Editing an antibody Fv against an IrrE N-terminal-like domain

The target is an IrrE N-terminal-like domain-containing protein from Carnobacteriaceae.

Target sequence: MSERITELIEGLYNQYGTLDPFALVEHAGIDLHYVPYLDNPMGQYLKLVGTPTILLSDTLEGSPERFFVLSHELHHALEHEDICSYYTLNSLSRSKMEQEANKFAAAMCLNLYIEEQEKLPETTVDLLNEYGVPLQLSEILL

Starting Fv sequence: VH: QVQLQESGPGLVKPSQTLSLTCSFSGFSLDDSLIGAGWIRQPSGKGLEWLAYIMLIVSEQYNPSLKSRLTISKDTSKNQVSLKITSVTAADTAVYFCARGENWIIDYWGQGTLVTVSS VL: DIQMTQSTSSLSASVGDRVTITCRASQRISGYLAWYQQKPGKAVKLLIYYASNLQSGVPSRFSGSGSGTDYTLTISSLQQEDFATYFCQQFLYLPWTFGQGTKLEIK

Here is the predicted structure of the unmutated complex.
Amino acid sequence: MSERITELIEGLYNQYGTLDPFALVEHAGIDLHYVPYLDNPMGQYLKLVGTPTILLSDTLEGSPERFFVLSHELHHALEHEDICSYYTLNSLSRSKMEQEANKFAAAMCLNLYIEEQEKLPETTVDLLNEYGVPLQLSEILL
Amino acid sequence: QVQLQESGPGLVKPSQTLSLTCSFSGFSLDDSLIGAGWIRQPSGKGLEWLAYIMLIVSEQYNPSLKSRLTISKDTSKNQVSLKITSVTAADTAVYFCARGENWIIDYWGQGTLVTVSS
Amino acid sequence: DIQMTQSTSSLSASVGDRVTITCRASQRISGYLAWYQQKPGKAVKLLIYYASNLQSGVPSRFSGSGSGTDYTLTISSLQQEDFATYFCQQFLYLPWTFGQGTKLEIK
């Protein structure tokens, strides 16, 4: 589990030279759009006609939460080949995939914090304030 | 129980690549909270942190050396390696591998001397 | 880079003495400090982490204190096996940096 997340993060950094999720989706050819009709969930990954797409709620524009939400959806893009396979899973399997996406997103934001700040976060609030990482996920990392 | 063993070339010529390997026993690098790294000490000088890697955190390097350093982890062999390219006499030092639990270095190897000389 | 300064490079003491070794950071490190013991021919040993937490297996005569920029390692009653070199390390800012060491010698 953690080994797979590390492999993904290391692979992304080795290939693209950054862990900024906005730069990563651009480099990976994933379309990104802010839309007014998304509210719950605040992000969604789609691959309907060969072009992978991530939609974000437009309420996320300019917010620290856009980093965590985008990183969560990026995990789905990396680990889920098509949206039909995701929606045919039972609720337990989907819950496990959402937990993995959350762990990946938190780890991505931790790595991005260290990359940009050149220091460790001192408290869980640091990751919340910079990247919108939920406090309970940051507690695991810190 | 927990043991760290450095393996290195002893002598390296200037401009070559220095390669070091650390073998771990008594624990597994597969643990998400276990990290590994390298520290060196030139003769009569202080300790210098070189690199650190943990499962959930990508490779971290001393910025003054980053362009010449590569740390890599092989969890199947329970090993961590370090490469330093384009070495000079300034790279002559005792090299220590280290294990960390989270961010805390809690075990060190004995160190291996590497001399850069023509 | 954060400079870690141990103002005393060498300290002479006798068995039974109370010994204090100091370490100063060039800026606040918020308790992200570790103390290590180094003896010739032996692996470096972690004593104290997060400024004041005693590592498992380390005798209770060792203690750490401090905050902000100023930190101390105290040995309450020096034993024969405690003659060694002691280093502090900060691990808040990258690169992680070490003090130059304080060698504790028999008087």

All structures and binding effects described here are computed, not measured.

Problem. Binder residues carry H: or L: for the heavy or light chain, target residues have no prefix, and numbering is sequential along each chain. L:Ser30 in CDR-L1 hydrogen-bonds to Glu122. Does L:Ser30 to Asp reduce predicted affinity for the target?

Solution. Yes, it reduces it, so the starting Fv remains the parent sequence, the best design so far. The variant cannot be placed reliably on the target. Aspartate probably replaces a hydrogen bond with repulsion between two acids.

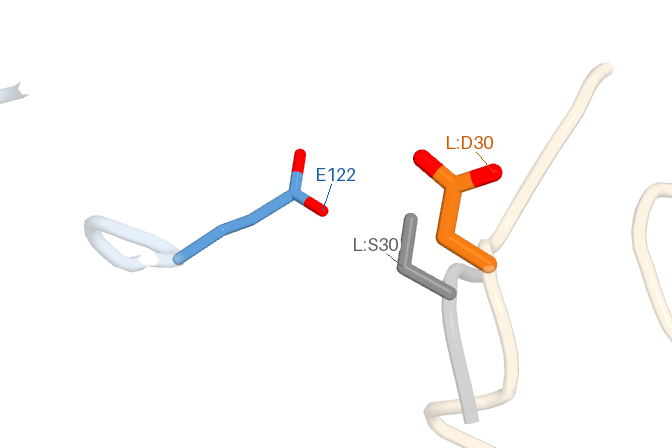
L:Ser30 to Asp beside Glu122, with the old side chain gray, the new one orange and the target blue. Dashes in these pictures mark polar contacts in a single prediction; the discussion ignores those that don't recur across predictions.

Problem. H:Ile56 in CDR-H2 makes a backbone hydrogen bond to Asn111. True or false: the H:Ile56 to Thr variant is predicted to bind less tightly than the parent sequence.

Solution. True, and the edit is dropped. No dependable binding arrangement emerges. Threonine has the same backbone, so its smaller, more polar side chain is the likely cause.

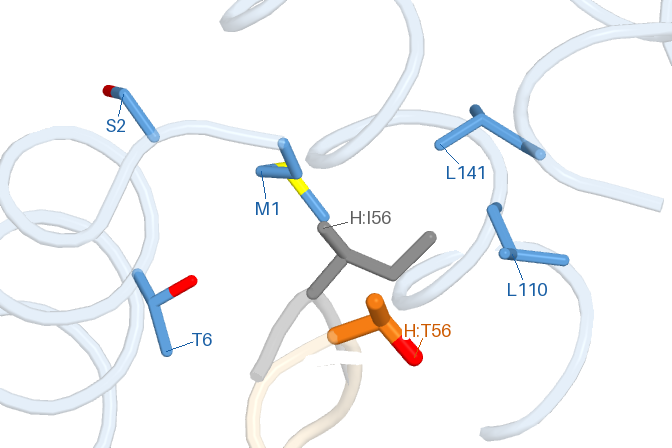
H:Ile56 to Thr with target Ser2, Thr6, Leu110 and Leu141.

Problem. L:Tyr93 in CDR-L3 rests against Lys119. Would L:Tyr93 to Asp change how the Fv binds?

Solution. Yes, predicted binding is far weaker, and tyrosine stays. The variant's contacts are uncertain. Aspartate might seem a good partner for lysine, but it gives up a broad packing surface and may also be repelled by Glu118.

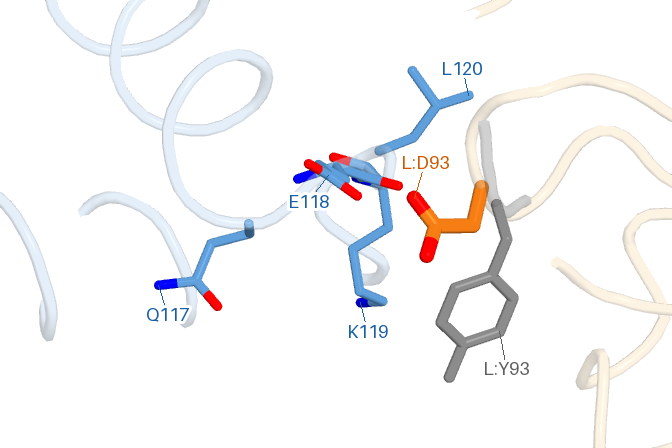
L:Tyr93 to Asp, laid onto the parent sequence's pose, with target Gln117, Glu118, Lys119 and Leu120.

Problem. H:Ile56 still meets Asn111 through its backbone. Does H:Ile56 to Phe reduce predicted affinity?

Solution. No, it raises it, and this variant becomes the parent sequence. The ring nestles among Ser2, Ile5, Ala107 and Leu141, while the backbone bonds to both Thr6 and Asn111. Phenylalanine appears to fill a largely hydrophobic pocket between helices.

Nearby, H:Leu55 gains contact with Glu3, H:Glu59 settles against Glu10, and H:Lys66 hydrogen-bonds to Tyr13. In exchange, H:Leu55 loses its backbone bond to Thr6 and L:Leu94 its packing against Glu118.

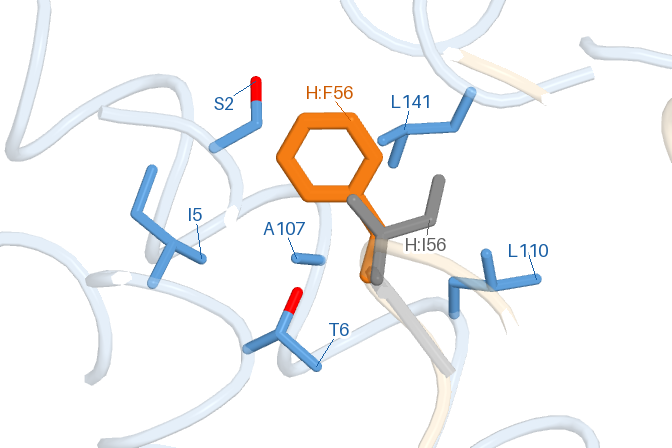
H:Ile56 to Phe with target Ser2, Ile5, Ala107 and Leu141.

Problem. H:Phe56 now contacts Ser2, Ile5, Ala107 and Leu141. True or false: the H:Phe56 to His variant binds less tightly in the prediction.

Solution. True, by a large margin, and phenylalanine is retained. The modelled complex is too uncertain to assign contacts. A ring alone seems insufficient, since polar histidine is costly to bury among nonpolar side chains.

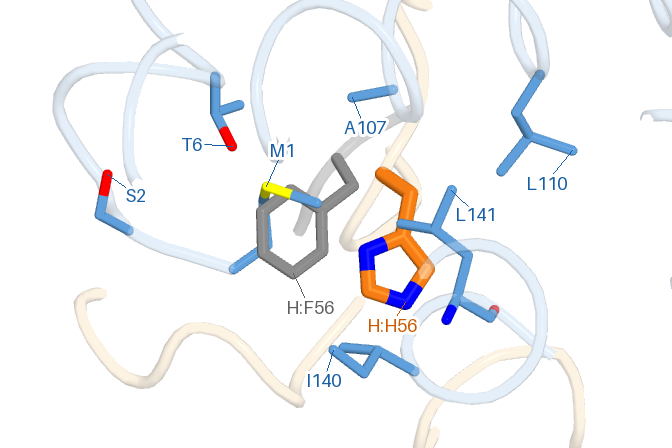
H:Phe56 to His with target Ser2, Ala107, Leu110 and Leu141.

Problem. H:Glu59 in CDR-H2 lies against Glu10, another negative charge. Would H:Glu59 to Lys leave the Fv binding any differently?

Solution. Yes, it is predicted to bind more strongly, and the edit is kept. Lysine maintains the packing against Glu10 and adds a backbone hydrogen bond to it. No salt bridge appears, so relief of repulsion is a plausible source of the gain.

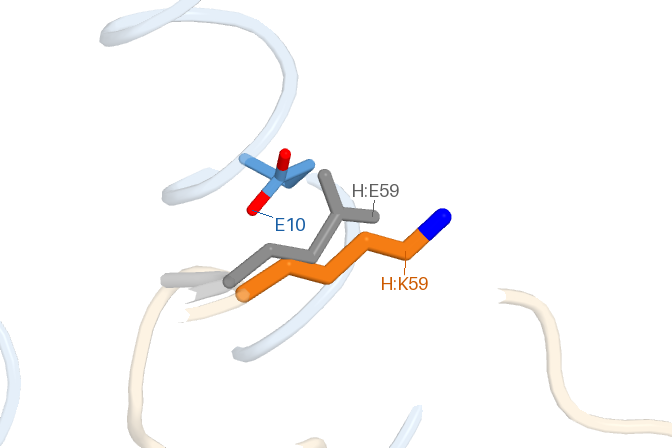
H:Glu59 to Lys beside target Glu10.

Problem. H:Leu55 in CDR-H2 leans on Ser2 and Glu3. Does H:Leu55 to Lys reduce computed affinity?

Solution. Yes, it reduces it, and leucine stays. Lysine only grazes Ser2, Glu3 and Thr6. Any attraction to Glu3 apparently fails to repay the lost packing.

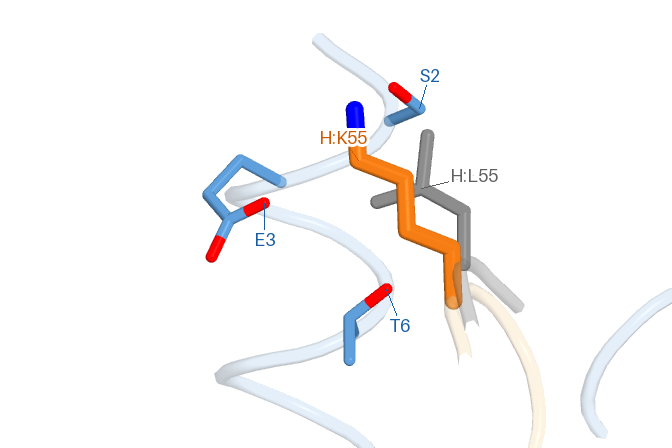
H:Leu55 to Lys with target Ser2, Glu3 and Thr6.

Problem. H:Ser58 in CDR-H2 hydrogen-bonds to Asn111 through both its side chain and its backbone. True or false: the H:Ser58 to Leu variant is expected to bind less tightly than the parent sequence.

Solution. False; predicted binding is tighter, and the edit is carried forward. Leucine keeps the backbone bond and reaches Ile9, Glu10, Tyr13 and Leu19. Covering this mostly nonpolar patch probably outweighs the hydroxyl's lost bond. H:Trp103 in CDR-H3 also picks up contact with Ile114, and H:Asp30 no longer sits close to the like-charged Glu3.

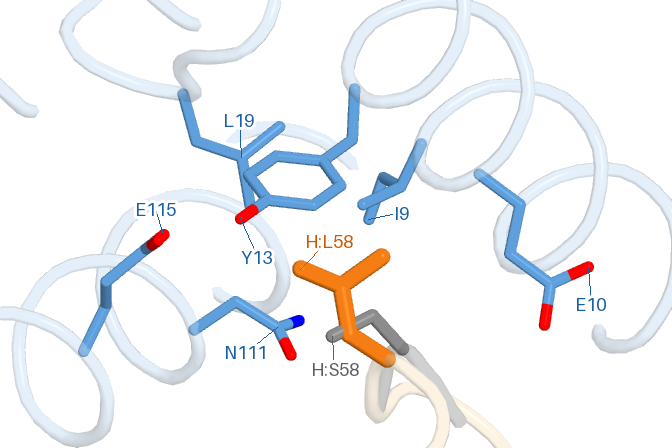
H:Ser58 to Leu with target Ile9, Glu10, Tyr13, Leu19 and Asn111.

Problem. L:Tyr93 continues to lie against Lys119. Would L:Tyr93 to Lys make any difference to binding?

Solution. Yes, modelled binding is weaker, and the edit is set aside. The new lysine contacts Glu118 in place of Lys119, suggesting that an opposite charge nearby cannot replace the ring's packing. Also lost are the salt bridge from framework residue H:Lys73 to Glu3, the H:Trp103 contact with Ile114 and the L:Ser30 bond to Glu122.

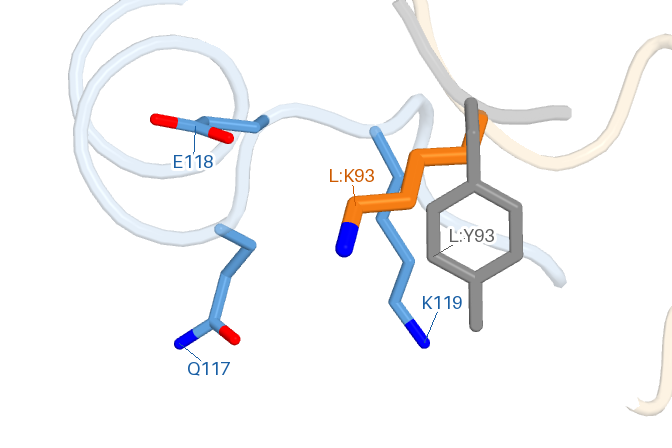
L:Tyr93 to Lys with target Gln117, Glu118 and Lys119.

Problem. Starting again from tyrosine against Lys119, does L:Tyr93 to Arg reduce predicted affinity?

Solution. Yes, it does, and the parent sequence stands. Arginine contacts Lys119 and hydrogen-bonds to the backbone of Gln117, but the same H:Lys73, H:Trp103 and L:Ser30 contacts disappear. With both signs of charge faring worse, this site seems to prefer a neutral aromatic side chain.

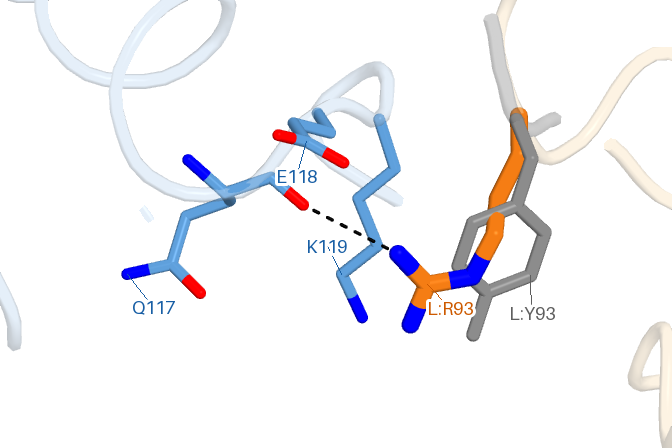
L:Tyr93 to Arg with target Gln117, Glu118 and Lys119.

Problem. H:Val57 in CDR-H2 makes only glancing contact with Thr6, Glu10, Leu110, Asn111 and Ile114. True or false: the H:Val57 to Thr variant is predicted to bind less tightly.

Solution. False; computed binding is roughly equal, and valine stays. Threonine brushes the same residues, while H:Asp30 moves back near Glu3. A lightly engaged position can probably accept a more polar side chain of similar shape.

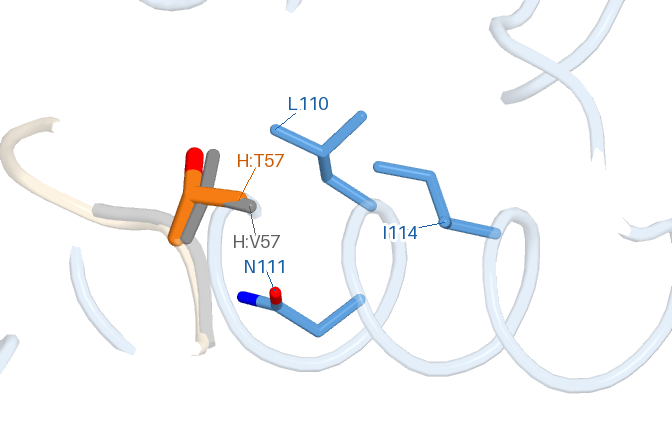
H:Val57 to Thr with target Leu110, Asn111 and Ile114.

Problem. H:Phe56 occupies the pocket lined by Ser2, Ile5, Ala107 and Leu141. Would H:Phe56 to Val alter binding?

Solution. Yes, predicted binding weakens, and the edit is dropped. Valine preserves the backbone bonds to Thr6 and Asn111 but loses the pocket contacts, presumably because it is too short. H:Lys73 also parts from Glu3, and H:Trp103 from Ile114.

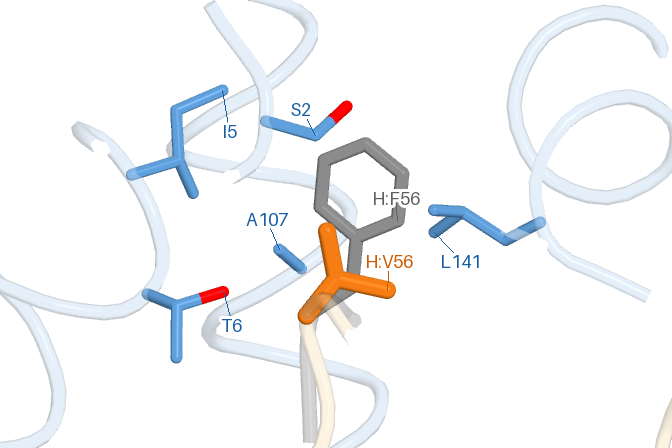
H:Phe56 to Val with target Ser2, Ile5, Ala107 and Leu141.

Problem. L:Leu94 in CDR-L3 shares a backbone-to-backbone hydrogen bond with Glu118. Does L:Leu94 to Val reduce modelled affinity?

Solution. No, it leaves it about as it is, and leucine stays. The backbone bond survives, which may explain why the shorter side chain is tolerated. L:Tyr32 gains a bond to the backbone of Pro121, while H:Trp103 loses its packing with Ile114 and L:Leu92 its packing with Lys119.

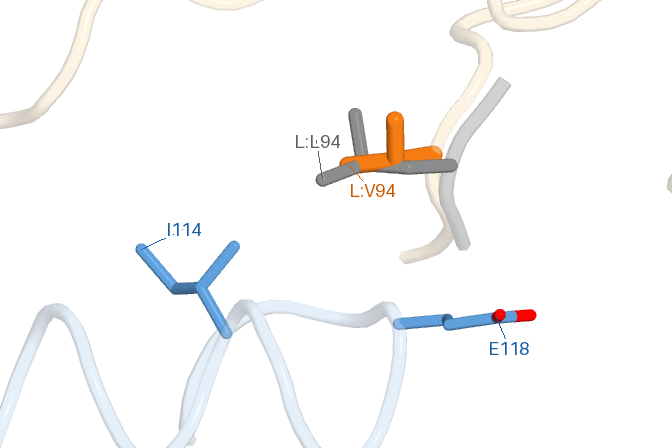
L:Leu94 to Val with target Ile114 and Glu118.

Problem. L:Arg28 in CDR-L1 has no lasting contact with the target. True or false: the L:Arg28 to Asp variant is expected to bind less tightly.

Solution. False; predicted binding is much the same, and the edit is not adopted. Aspartate also finds no stable partner, and the only new feature is H:Asp30 approaching Glu3. The position probably lies too far out for charge reversal to matter.

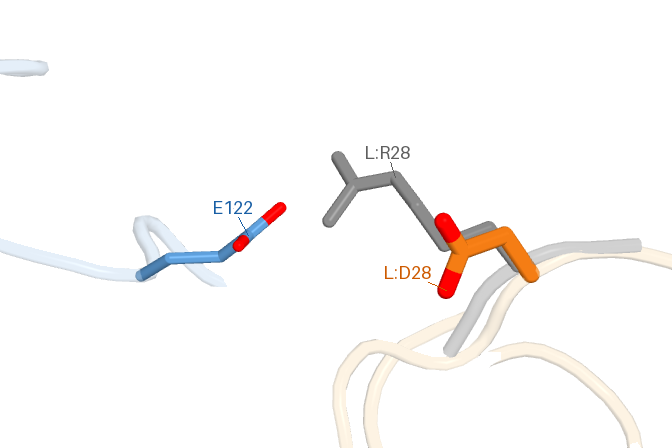
L:Arg28 to Asp with target Glu122.

Problem. H:Phe56 contacts Ser2, Ile5, Ala107 and Leu141, now with H:Leu58 and H:Lys59 nearby. In this setting, would H:Phe56 to Ile change binding?

Solution. Yes, the reversion is predicted to bind more weakly, so phenylalanine remains. Isoleucine keeps the backbone bonds and meets Ser2 and Ala107, but misses Ile5 and Leu141, suggesting a partly filled pocket. The H:Lys73 salt bridge and the H:Trp103 contact with Ile114 go as well.

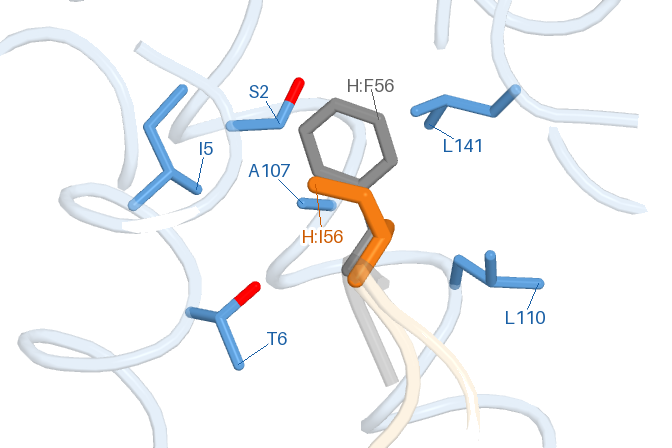
H:Phe56 to Ile with target Ser2, Ile5, Ala107 and Leu141.

Problem. H:Ser32 in CDR-H1 does not consistently touch the target. Does H:Ser32 to Leu reduce predicted affinity?

Solution. No, it raises it, and the edit joins the parent sequence. Leucine merely skims Ile140, while H:Asp30 comes close to Glu3 and H:Trp103 loses contact with Ile114. These contacts do not explain the gain.

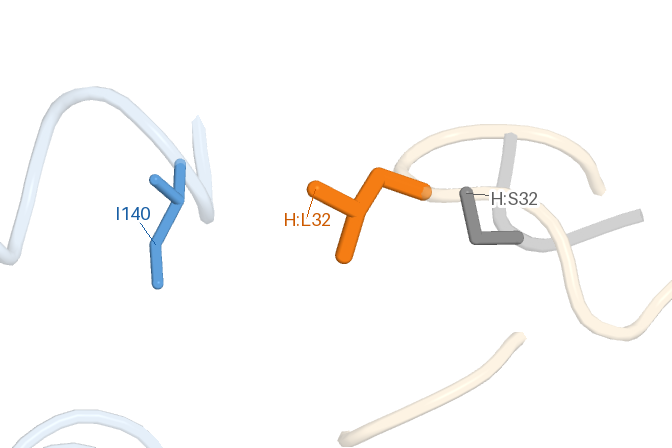
H:Ser32 to Leu with target Ile140.

Problem. H:Leu58 covers Ile9, Glu10, Tyr13, Leu19 and Glu115, with a backbone bond to Asn111. True or false: the H:Leu58 to Asn variant is predicted to bind less tightly.

Solution. True, and the predicted loss is large, so leucine stays. Asparagine hydrogen-bonds to Asn111 but gives up the packing, and the Fv shifts on the target. H:Asp30 now touches and bonds to Thr6, and H:Leu32 meets Ala107, but H:Leu55 leaves Ser2 and H:Phe56 leaves Ser2 and Ile5. The leucine's nonpolar bulk probably helps seat the whole loop.

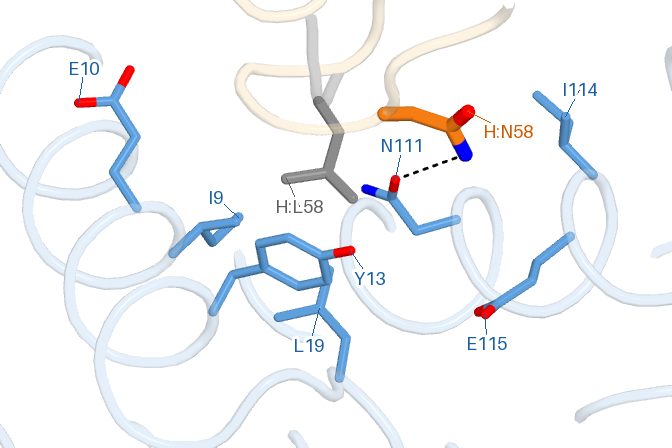
H:Leu58 to Asn with target Ile9, Glu10, Tyr13, Leu19 and Asn111.

The best design combines H:Ser32 to Leu, H:Ile56 to Phe, H:Ser58 to Leu and H:Glu59 to Lys, and is predicted to bind far better than the starting Fv.

Final sequence: VH: QVQLQESGPGLVKPSQTLSLTCSFSGFSLDDLLIGAGWIRQPSGKGLEWLAYIMLFVLKQYNPSLKSRLTISKDTSKNQVSLKITSVTAADTAVYFCARGENWIIDYWGQGTLVTVSS VL: DIQMTQSTSSLSASVGDRVTITCRASQRISGYLAWYQQKPGKAVKLLIYYASNLQSGVPSRFSGSGSGTDYTLTISSLQQEDFATYFCQQFLYLPWTFGQGTKLEIK

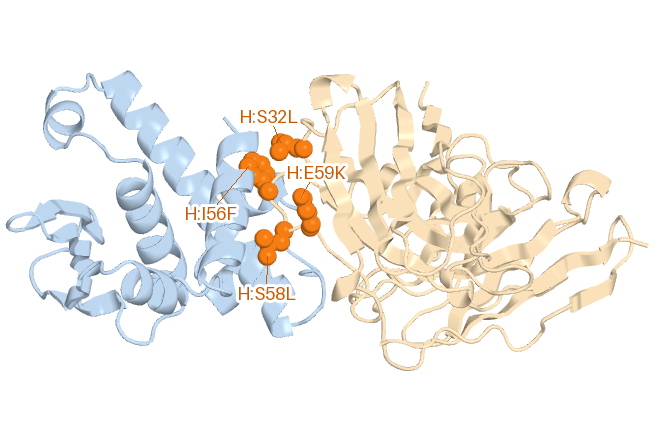
The final complex, with the target pale blue, the binder pale orange and the side chains that differ from the start as orange spheres.

Against this target, the predictions favor hydrophobic anchors in CDR-H2: a large nonpolar ring at H:56 for the pocket around Ile5, Ala107 and Leu141, and leucine at H:58 for the patch around Ile9, Tyr13 and Leu19. Both also bond to Asn111 through the backbone. Around them, leucine is preferred at H:55 and H:32, and lysine over glutamate at H:59, near Glu10.

On the light chain, they favor tyrosine at L:93 against Lys119 and a neutral hydrogen-bond donor at L:30 for Glu122. L:Tyr32, L:Leu92 and H:Trp103 contact the same target loop, though no variant tests them. Conservative edits at H:57 and L:94, and charge reversal at L:28, make little difference.

The predictions argue against smaller or polar side chains at the two anchors, acids facing Glu10 or Glu122, and trading the packing at H:55 or L:93 for a charge that only looks complementary.